The starting design was a 124-residue nanobody directed at peptidase inhibitor I78 from Erythrobacteraceae.

Target sequence: MRIPILTSLALPLAACAGNAEPAETPADRMRQLTGGMCDADAVQNYLGRQANDEIGEEIVEKSGATILRWGPPYSNWTMDYRSNRVNVRYDAAMTITEITCG

Starting nanobody: QVQLVESGGGLVQTGDSLRLSCAASGRTSSLNSMGWFRQAPGKERELVAAISLIFGSTYYADFAKGRFTISRDNAKNMLYLRMSSLKPEDTAVYYCAAAKDWTPGFKEEYVDYWGQGTQVTVSS

Modelled complex:
């Protein structure tokens, strides 16, 4: 009577690496493709304006976004994507330099 | 990761003042806004006050206007809520909240980080 040899294949489990920020899901991408809430083209006239919370409120309203992410000089954002977010960068002179969605 | 720790709650009498504090630690440089929410027994959680961490504008719920003041100390990563003329209706658990994004009126569905809460009890 012989004990069968168990061949253990060390297959790496498919790593669902849960980082602090989850990767974008297919559902997140579909919301973007179906006309997400943010429309950055509608607010490009704010380039060159002085950054402040009053202007930020106007940009949120006119872009159709619900949230805004300010990008001060030399700052880095998290790598998440949100279809209802307008991103607004400004330089050291407080001048708005870039407006995007995501 | 951001951690928020509230302090300063307690039992007070009608008409008293109280200051709540919230210590923020971790990756706080990514935050655009902070605020205070409260939840009374049997009620939904509601915004009390919020502040933009970028430009400093503030928002107050109607019940808080004229009685509560939100402020922050950027150097210490501290958020404060000074509450004056306290009423029994202000009895609630008060939560510090923070978000990576800014919105007018600081909506709960966009909060990224919550503190554990601190109890405020106002006796008549």
């Amino acid at each position: 009577m012989r004990i069968p040899i168990l061949t253990s294949l060390a297959l790496p489990l498919a790593a669902c690496a849960g980082n602090a920020e989850p990767a974008e899901t297919p559902a997140d991408r579909m919301r973007q493709l179906t006309g997400g809430m943010c429309d950055a083209d509608a607010v490009q006239n704010y380039l060159g304006r002085q950054a402040n919370d009053e202007i930020g409120e106007e940009i949120v309203e006119k872009s159709g976004a619900t949230i805004l992410r300010w990008g001060p000089p030399y700052s880095n954002w998290t790598m998440d994507y949100r279809s209802n977010r307008v991103n607004v960068r400004y330089d050291a002179a407080m001048t708005i330099t870039e407006i995007t969605c995501g | 990761q951001v951690q928020l720790v509230e302090s300063g709650g307690g039992l007070v009498q009608t008409g008293d003042s109280l200051r709540l504090s919230c210590a923020a630690s971790g990756r706080t440089s990514s935050l655009n806004s902070m605020g205070w929410f409260r939840q009374a027994p049997g009620k939904e959680r509601e915004l009390v006050a919020a502040i933009s961490l970028i430009f400093g504008s503030t928002y107050y719920a109607d019940f808080a206007k004229g009685r509560f003041t939100i402020s922050r100390d950027n150097a210490k990563n501290m958020l404060y809520l000074r509450m004056s003329s306290l009423k029994p209706e202000d009895t609630a658990v008060y939560y510090c909240a923070a978000a990576k994004d800014w919105t007018p009126g600081f909506k709960e569905e966009y909060v990224d980080y919550w503190g554990q809460g601190t109890q405020v009890t106002v006796s008549s």

Binding was assessed from computed models of the complex, so neither structures nor outcomes were measured. Numbering is sequential along each chain, not by an antibody scheme.

The nanobody used all three CDRs. In CDR1, Asn32 hydrogen-bonded to the backbone of target Trp70. In CDR2, Ile54 and Phe55 lay against target Trp70 and Tyr90, with Phe55 also covering Ala51, Asn52, Asp53 and Met94, while binder Ser52 and Ser57 hydrogen-bonded to target Asp53. In CDR3, Trp102 rested on the target helix bearing Asp53 and Glu57 and made a backbone hydrogen bond with the strand residue Leu68. Binder Asp101 paired with target Arg82 and Arg85, and binder Thr103 and Tyr110 met target Thr66 and Ile67.

Each mutant was built from the running best, initially this design, and compared with it.

## Mutant 1

D101E and P104K, both in CDR3, strengthened predicted binding. The longer Glu101 kept the salt bridges to target Arg82 and Arg85 and added packing against Leu68 and Arg85. Binder Pro104 had only rested on target Glu57, whereas Lys104 also paired with its charge. Either gain could have helped, and both substitutions were carried forward.

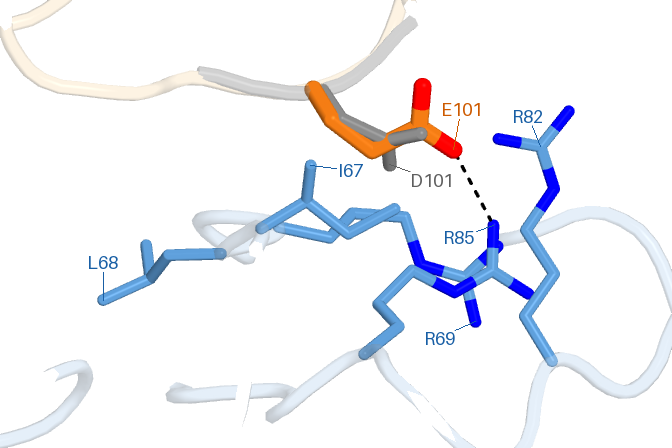
D101E near target Ile67, Leu68, Arg82 and Arg85, with the old side chain gray, the new one orange and target residues blue. Here and below, any dashes link polar atoms that lie close in one sampled model; a bond that most other predictions lack is treated as absent in the text.

## Mutant 2

With I54V, F55M, G56A and W102F, predicted binding was weaker. Val54 and Met55 kept their predecessors' partners, and Ala56 made no lasting contact. Phe102 retained the backbone bond to target Leu68 but no longer lay on the helix, and binder Ser52 and Ser57 each lost a hydrogen bond to target Asp53. A looser hold on the helix was a plausible cause.

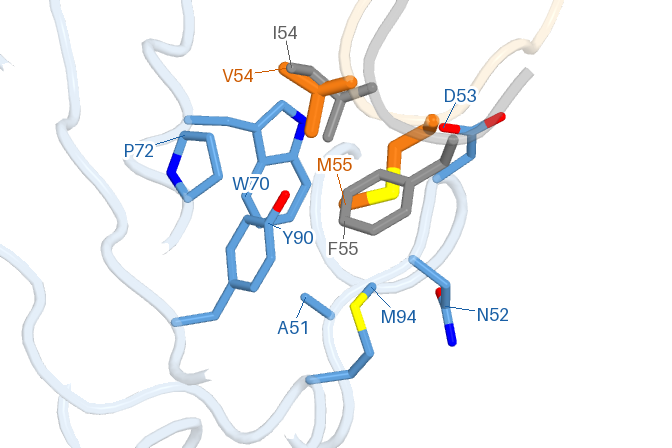
F55M and I54V with target Asp53, Trp70, Tyr90 and Met94.

## Mutant 3

S57Q and Y110L also weakened predicted binding. Binder Gln57 touched target Asp53 without the serine's hydrogen bonds, and binder Ser52 lost its bond there too. Leu110 stayed on target Ile67 but had no hydroxyl to offer Thr66. A new salt bridge from binder Lys100 to target Asp80 apparently did not offset these losses.

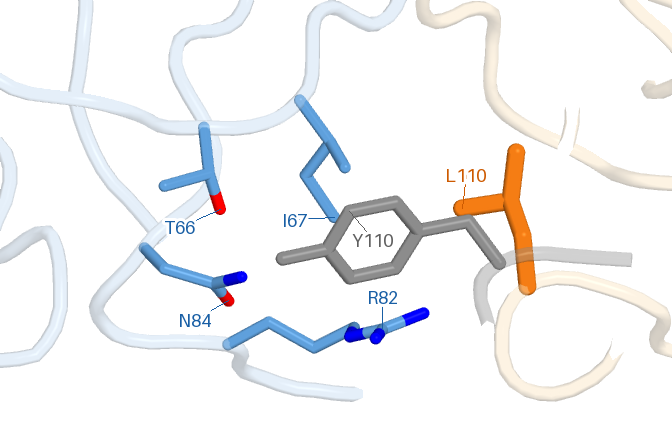
Y110L beside target Thr66 and Ile67.

## Mutant 4

K100R with Y110S left predicted binding about the same, and neither was kept. Binder Lys100 had only grazed target Arg69. Arg100 reached Thr78 and Asp80 through a hydrogen bond and a salt bridge, but also brought positive charge near Arg82 and Arg85. Ser110 gave up nearly all of the tyrosine's contact with target Thr66 and Ile67. Gains and losses may have cancelled.

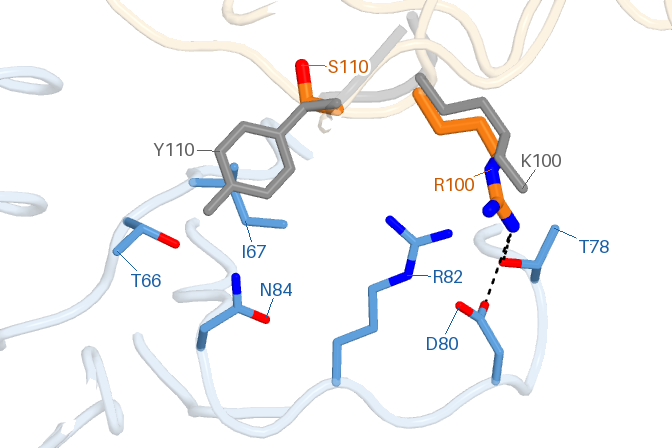
K100R and Y110S with target Thr66, Ile67, Thr78, Asp80 and Arg82.

## Mutant 5

The pair I54V and S57A made predicted binding much weaker. Val54 still met target Trp70 and Tyr90, but Ala57, lacking a hydroxyl, no longer hydrogen-bonded to target Asp53. Binder Trp102 also came away from the helix. As with Gln57, replacing this serine coincided with wider losses, suggesting that it helped seat the nanobody.

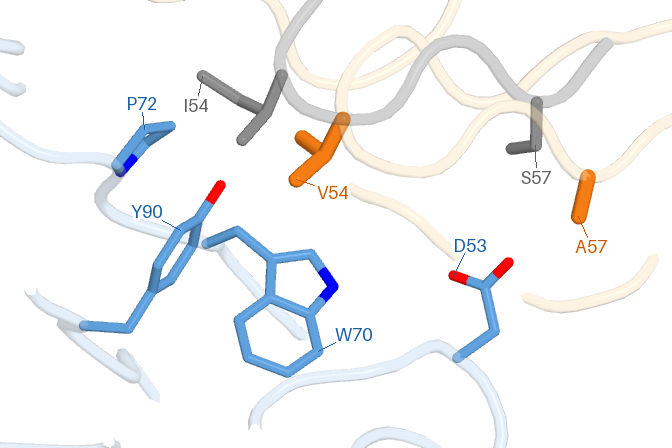
I54V and S57A with target Asp53, Trp70 and Tyr90.

## Mutant 6

After I54V, F55G, G56R and D112S, predicted binding was essentially unchanged, and the running best was retained. Gly55 and Arg56 made no stable contact, and Ser112 lost the aspartate's salt bridge to target Arg82. However, binder Val54 now covered target Ala51, Asn52 and Met94 as well as Trp70 and Tyr90. It had taken over most of the surface vacated by Phe55, which may explain why removing the ring was tolerated.

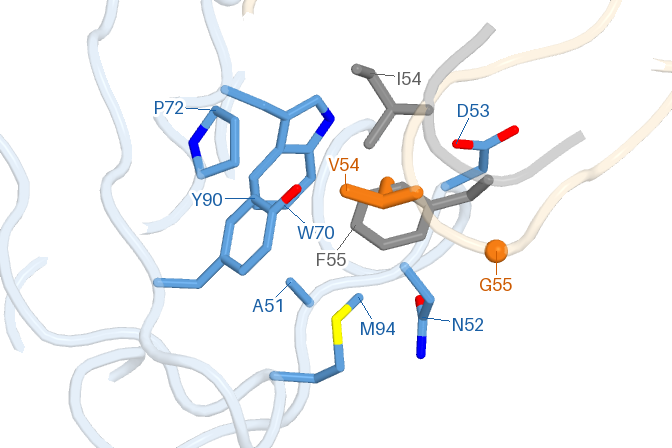
I54V and F55G with target Ala51, Asn52, Trp70, Tyr90 and Met94.

## Mutant 7

S52D and F55L gave far weaker predicted binding. Binder Asp52 hydrogen-bonded to target Trp70 but placed a carboxylate beside that of Asp53, where the serine had formed a hydrogen bond. Binder Leu55 lost the ring's contacts with target Ala51, Asp53 and Met94. Repulsion and poorer coverage probably both contributed.

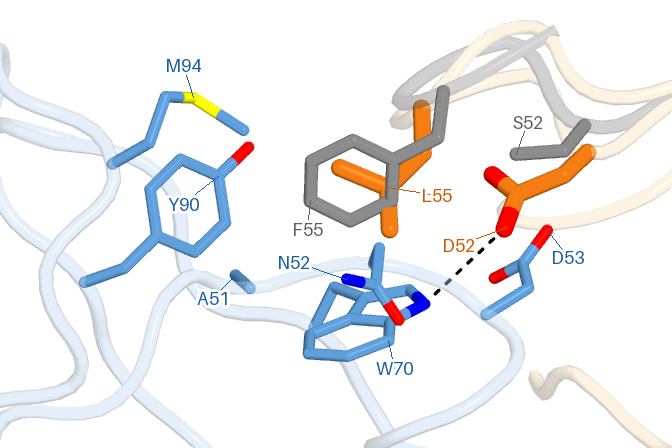
F55L and S52D with target Asn52, Asp53, Trp70 and Tyr90.

## Mutant 8

Predicted binding was weaker for F55I combined with K104R. Binder Arg104 suited the acidic helix, forming salt bridges with target Glu54 and Glu57 and a hydrogen bond to the Asp53 backbone. Yet the β-branched Ile55 reached only target Ala51 and Trp70, and binder Ser52 and Ser57 lost bonds to target Asp53. The CDR2 losses seemed to outweigh the added charge pairing.

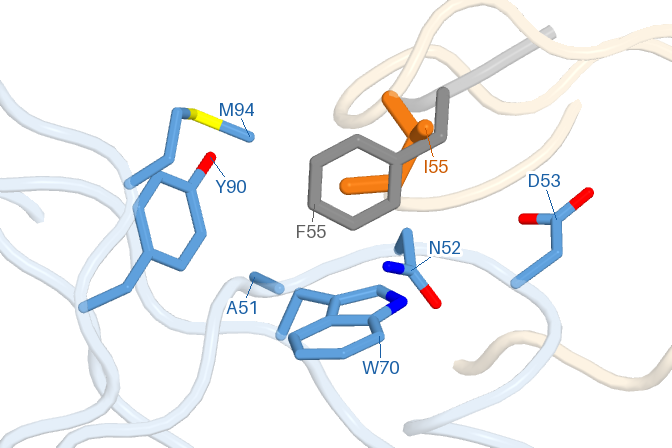
F55I with target Ala51, Trp70, Tyr90 and Met94.

## Mutant 9

When F55I was paired with Y110K, predicted binding became much weaker. The complex could not be modelled reliably, so no new contacts could be assigned. The mutant lacked both the aromatic ring that had covered target Trp70, Tyr90 and Met94 and the one on Thr66 and Ile67.

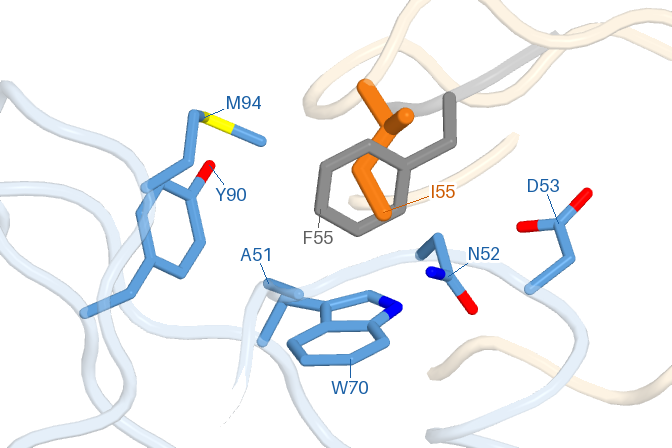
F55I near target Trp70, Tyr90 and Met94.

## Mutant 10

W102Y and Y110G greatly weakened predicted binding. Binder Tyr102 kept the backbone bond to target Leu68, hydrogen-bonded to Glu57 and packed against Val60 and Leu68, though it left Asp53 and Gly56. Gly110 lost hold of target Thr66 and Ile67, and the salt bridge from binder Asp112 to target Arg82 disappeared. Glycine may have loosened CDR3, but its effect was not isolated.

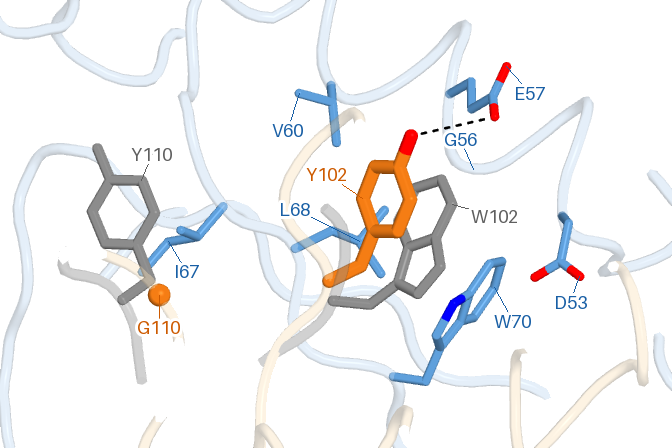
W102Y and Y110G with target Glu57, Val60, Ile67 and Leu68.

## Mutant 11

Together, S52R, I54Y, F55I and K100Y left predicted binding far weaker. Binder Arg52 formed salt bridges with target Asp53 and Glu57, and Tyr100 touched target Thr78. However, Tyr54 lay on target Pro72 instead of Trp70 and Tyr90, and Ile55 met only Asn52 and Trp70. Complementary charge apparently could not make up for uncovering target Tyr90 and Met94.

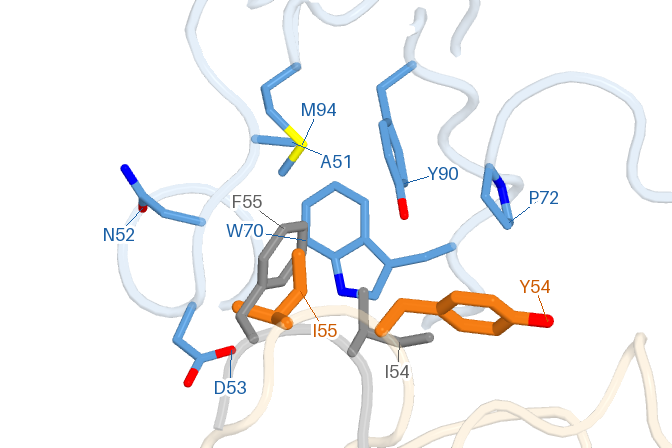
F55I and I54Y with target Asn52, Trp70, Pro72, Tyr90 and Met94.

## Mutant 12

N32D with W102F produced weaker predicted binding. Binder Asp32 lost the hydrogen bond to the target Trp70 backbone, possibly because a carboxylate cannot donate one as an amide can. Phe102 kept its backbone bond to target Leu68 and packed against Glu57, Val60 and Leu68, but left Asp53 and Gly56.

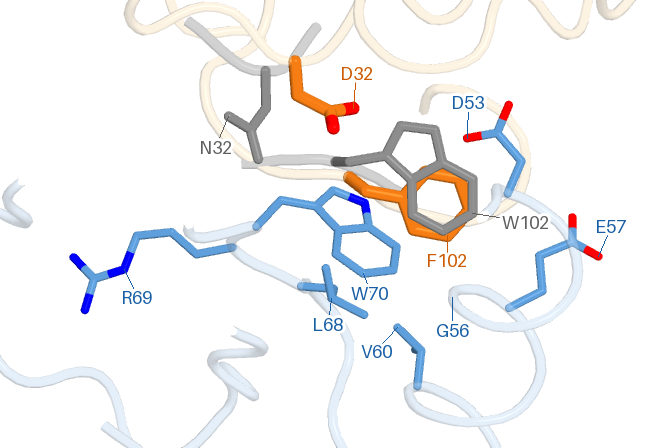
W102F and N32D with target Glu57, Val60, Leu68 and Trp70.

## Mutant 13

For N32W and I54F, predicted binding was much weaker. No dependable binding geometry emerged. Both original side chains had touched target Trp70, so the larger rings may have crowded it, although no contacts were available to confirm this.

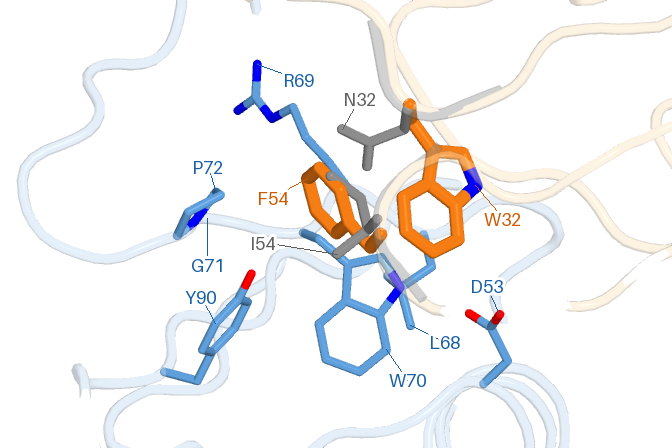
N32W and I54F laid onto the earlier design's pose, near target Trp70, Pro72 and Tyr90.

## Mutant 14

F55H, W102L, T103Y and K104T sharply weakened predicted binding. Again the nanobody's placement was uncertain. The substitutions put a more polar ring in the position facing target Trp70 and Tyr90, and removed both the aromatic and the positive side chain that had met target Glu57. Their effects could not be separated.

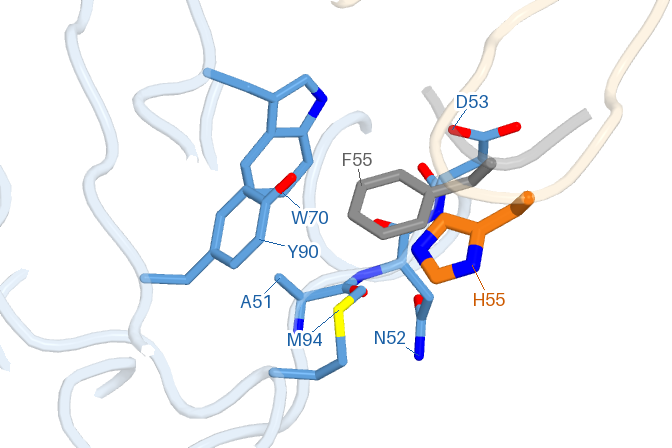
F55H near target Trp70, Tyr90 and Met94.

## Mutant 15

With N32Q and W102Y, predicted binding was stronger. The longer amide of binder Gln32 preserved the bond to the target Trp70 backbone and added packing against Arg69. Tyr102 stayed on target Asp53 and Glu57, kept the backbone bond to Leu68 and gained a hydrogen bond to Glu57. W102Y had also appeared in mutant 10, so its effect probably depended on the accompanying residues. This mutant became the running best.

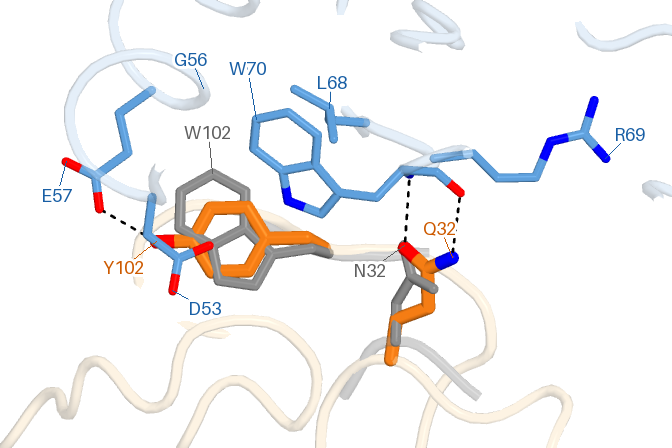
W102Y and N32Q with target Asp53, Glu57, Leu68, Arg69 and Trp70.

## Mutant 16

S29F, S52G, K100E and K107P strengthened predicted binding, and all were carried forward. The contacts did not explain the result. Binder positions 29 and 107 had no lasting target contact before or after, Gly52 gave up the hydrogen bond to target Asp53, and Glu100, like the lysine, only brushed target Arg69. A negative charge may have suited the nearby target arginines, or glycine and proline may have favored the bound loop shapes.

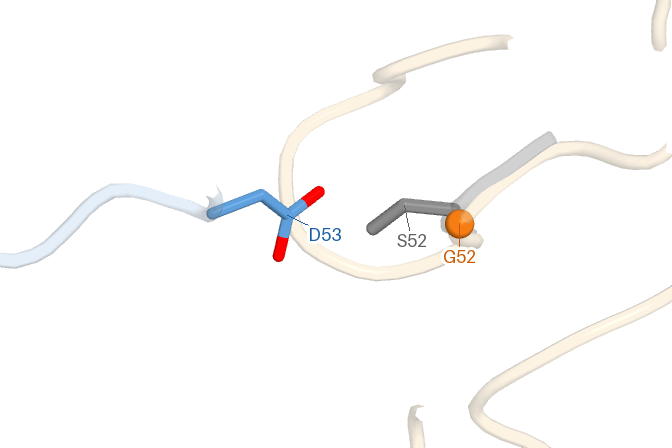
S52G beside target Asp53.

## Mutant 17

Q32E, F55I, E101D and Y102A led to far weaker predicted binding. The model gave no trustworthy arrangement of the complex. The binder had lost the amide that bonded to target Trp70, the ring over Tyr90 and Met94, and the tyrosine on Glu57, while the acid facing Arg82 and Arg85 was shortened. No single cause could be assigned.

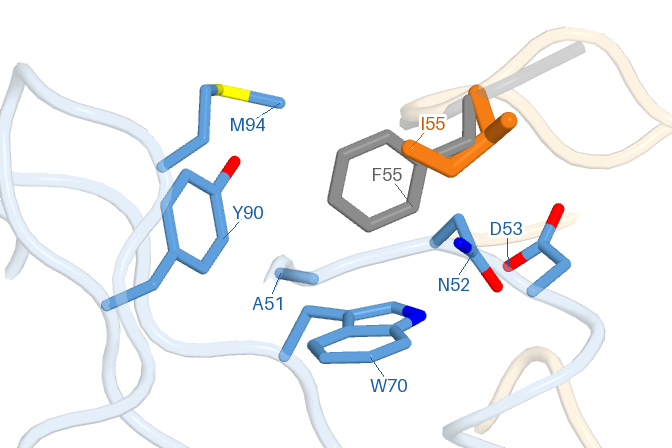
F55I laid onto the earlier design's pose, near target Trp70, Tyr90 and Met94.

## Mutant 18

The combination of Q32N, G52S, T103S and P107K made predicted binding much weaker. Binder Asn32 still bonded to target Trp70 but no longer packed against Arg69, and binder Tyr102 left target Asp53. Ser52 regained its bond to that aspartate, while positions 103 and 107 had little or no contact either way. These modest shifts did not account for so large a drop. Three substitutions were reversions, hinting that Gln32, Gly52 or Pro107 had been useful.

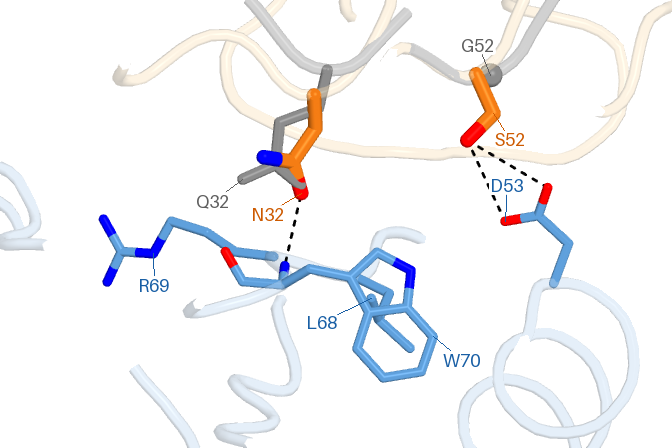
Q32N and G52S with target Asp53, Arg69 and Trp70.

## Mutant 19

Predicted binding was far weaker with I54V, F55Y, T103V and Y110N. The pose was too uncertain for contacts to be read. Binder Tyr55 may have brought a hydroxyl onto the largely nonpolar surface around target Met94, and Asn110 lacked the ring that had lain on target Thr66 and Ile67, but neither was tested alone.

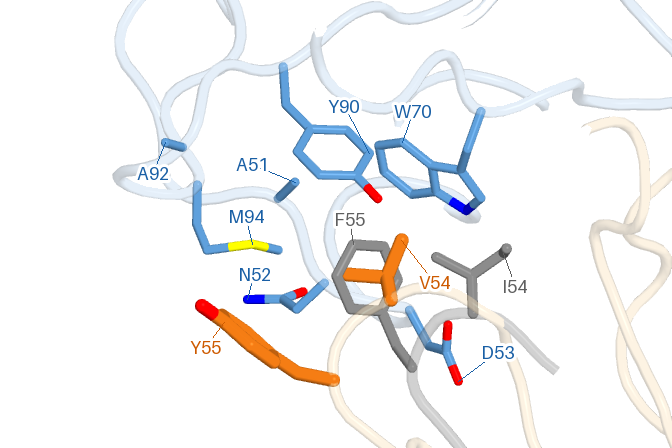
F55Y and I54V near target Trp70, Tyr90, Ala92 and Met94.

## Final design and target preferences

The best design overall was mutant 16, which carried S29F, N32Q, S52G, K100E, D101E, W102Y, P104K and K107P. Its interface was modelled with confidence, and its predicted binding was much stronger than that of the starting nanobody.

Final sequence: QVQLVESGGGLVQTGDSLRLSCAASGRTFSLQSMGWFRQAPGKERELVAAIGLIFGSTYYADFAKGRFTISRDNAKNMLYLRMSSLKPEDTAVYYCAAAEEYTKGFPEEYVDYWGQGTQVTVSS

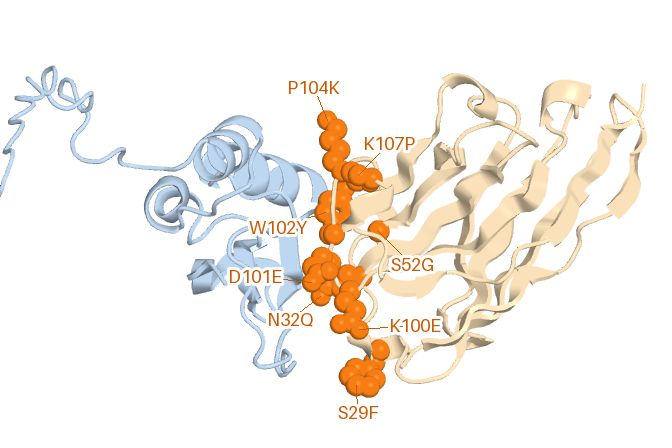
The whole final complex, with the target pale blue, the binder pale orange and side chains that differ from the start as orange spheres.

The predictions favored nonpolar coverage of target Trp70, Tyr90 and Met94, supplied by binder Phe55 with Ile54 beside it. Losing the ring was tolerated only when Val54 took over its surface. Along the target's acidic helix, they favored a small hydroxyl side chain, binder Ser57, at Asp53, and binder Tyr102 and Lys104 at Glu57, with position 102 also bonded to the Leu68 backbone. Elsewhere, they favored an amide at binder position 32 for the target Trp70 backbone, glutamate at 101 for target Arg82 and Arg85, and tyrosine at 110 for target Thr66 and Ile67, although serine there was tolerated alongside Arg100. Binder position 52 did not need its hydrogen bond, as the best design had glycine there.

Features to avoid, judging by weaker predicted binding, were a charge at binder position 52, an acid at 32, bulky rings at 32 or 54, isoleucine or leucine at 55, phenylalanine or nonaromatic residues at 102, and replacement of Ser57. Every mutant combined substitutions, so these preferences remain inferences from groups of changes.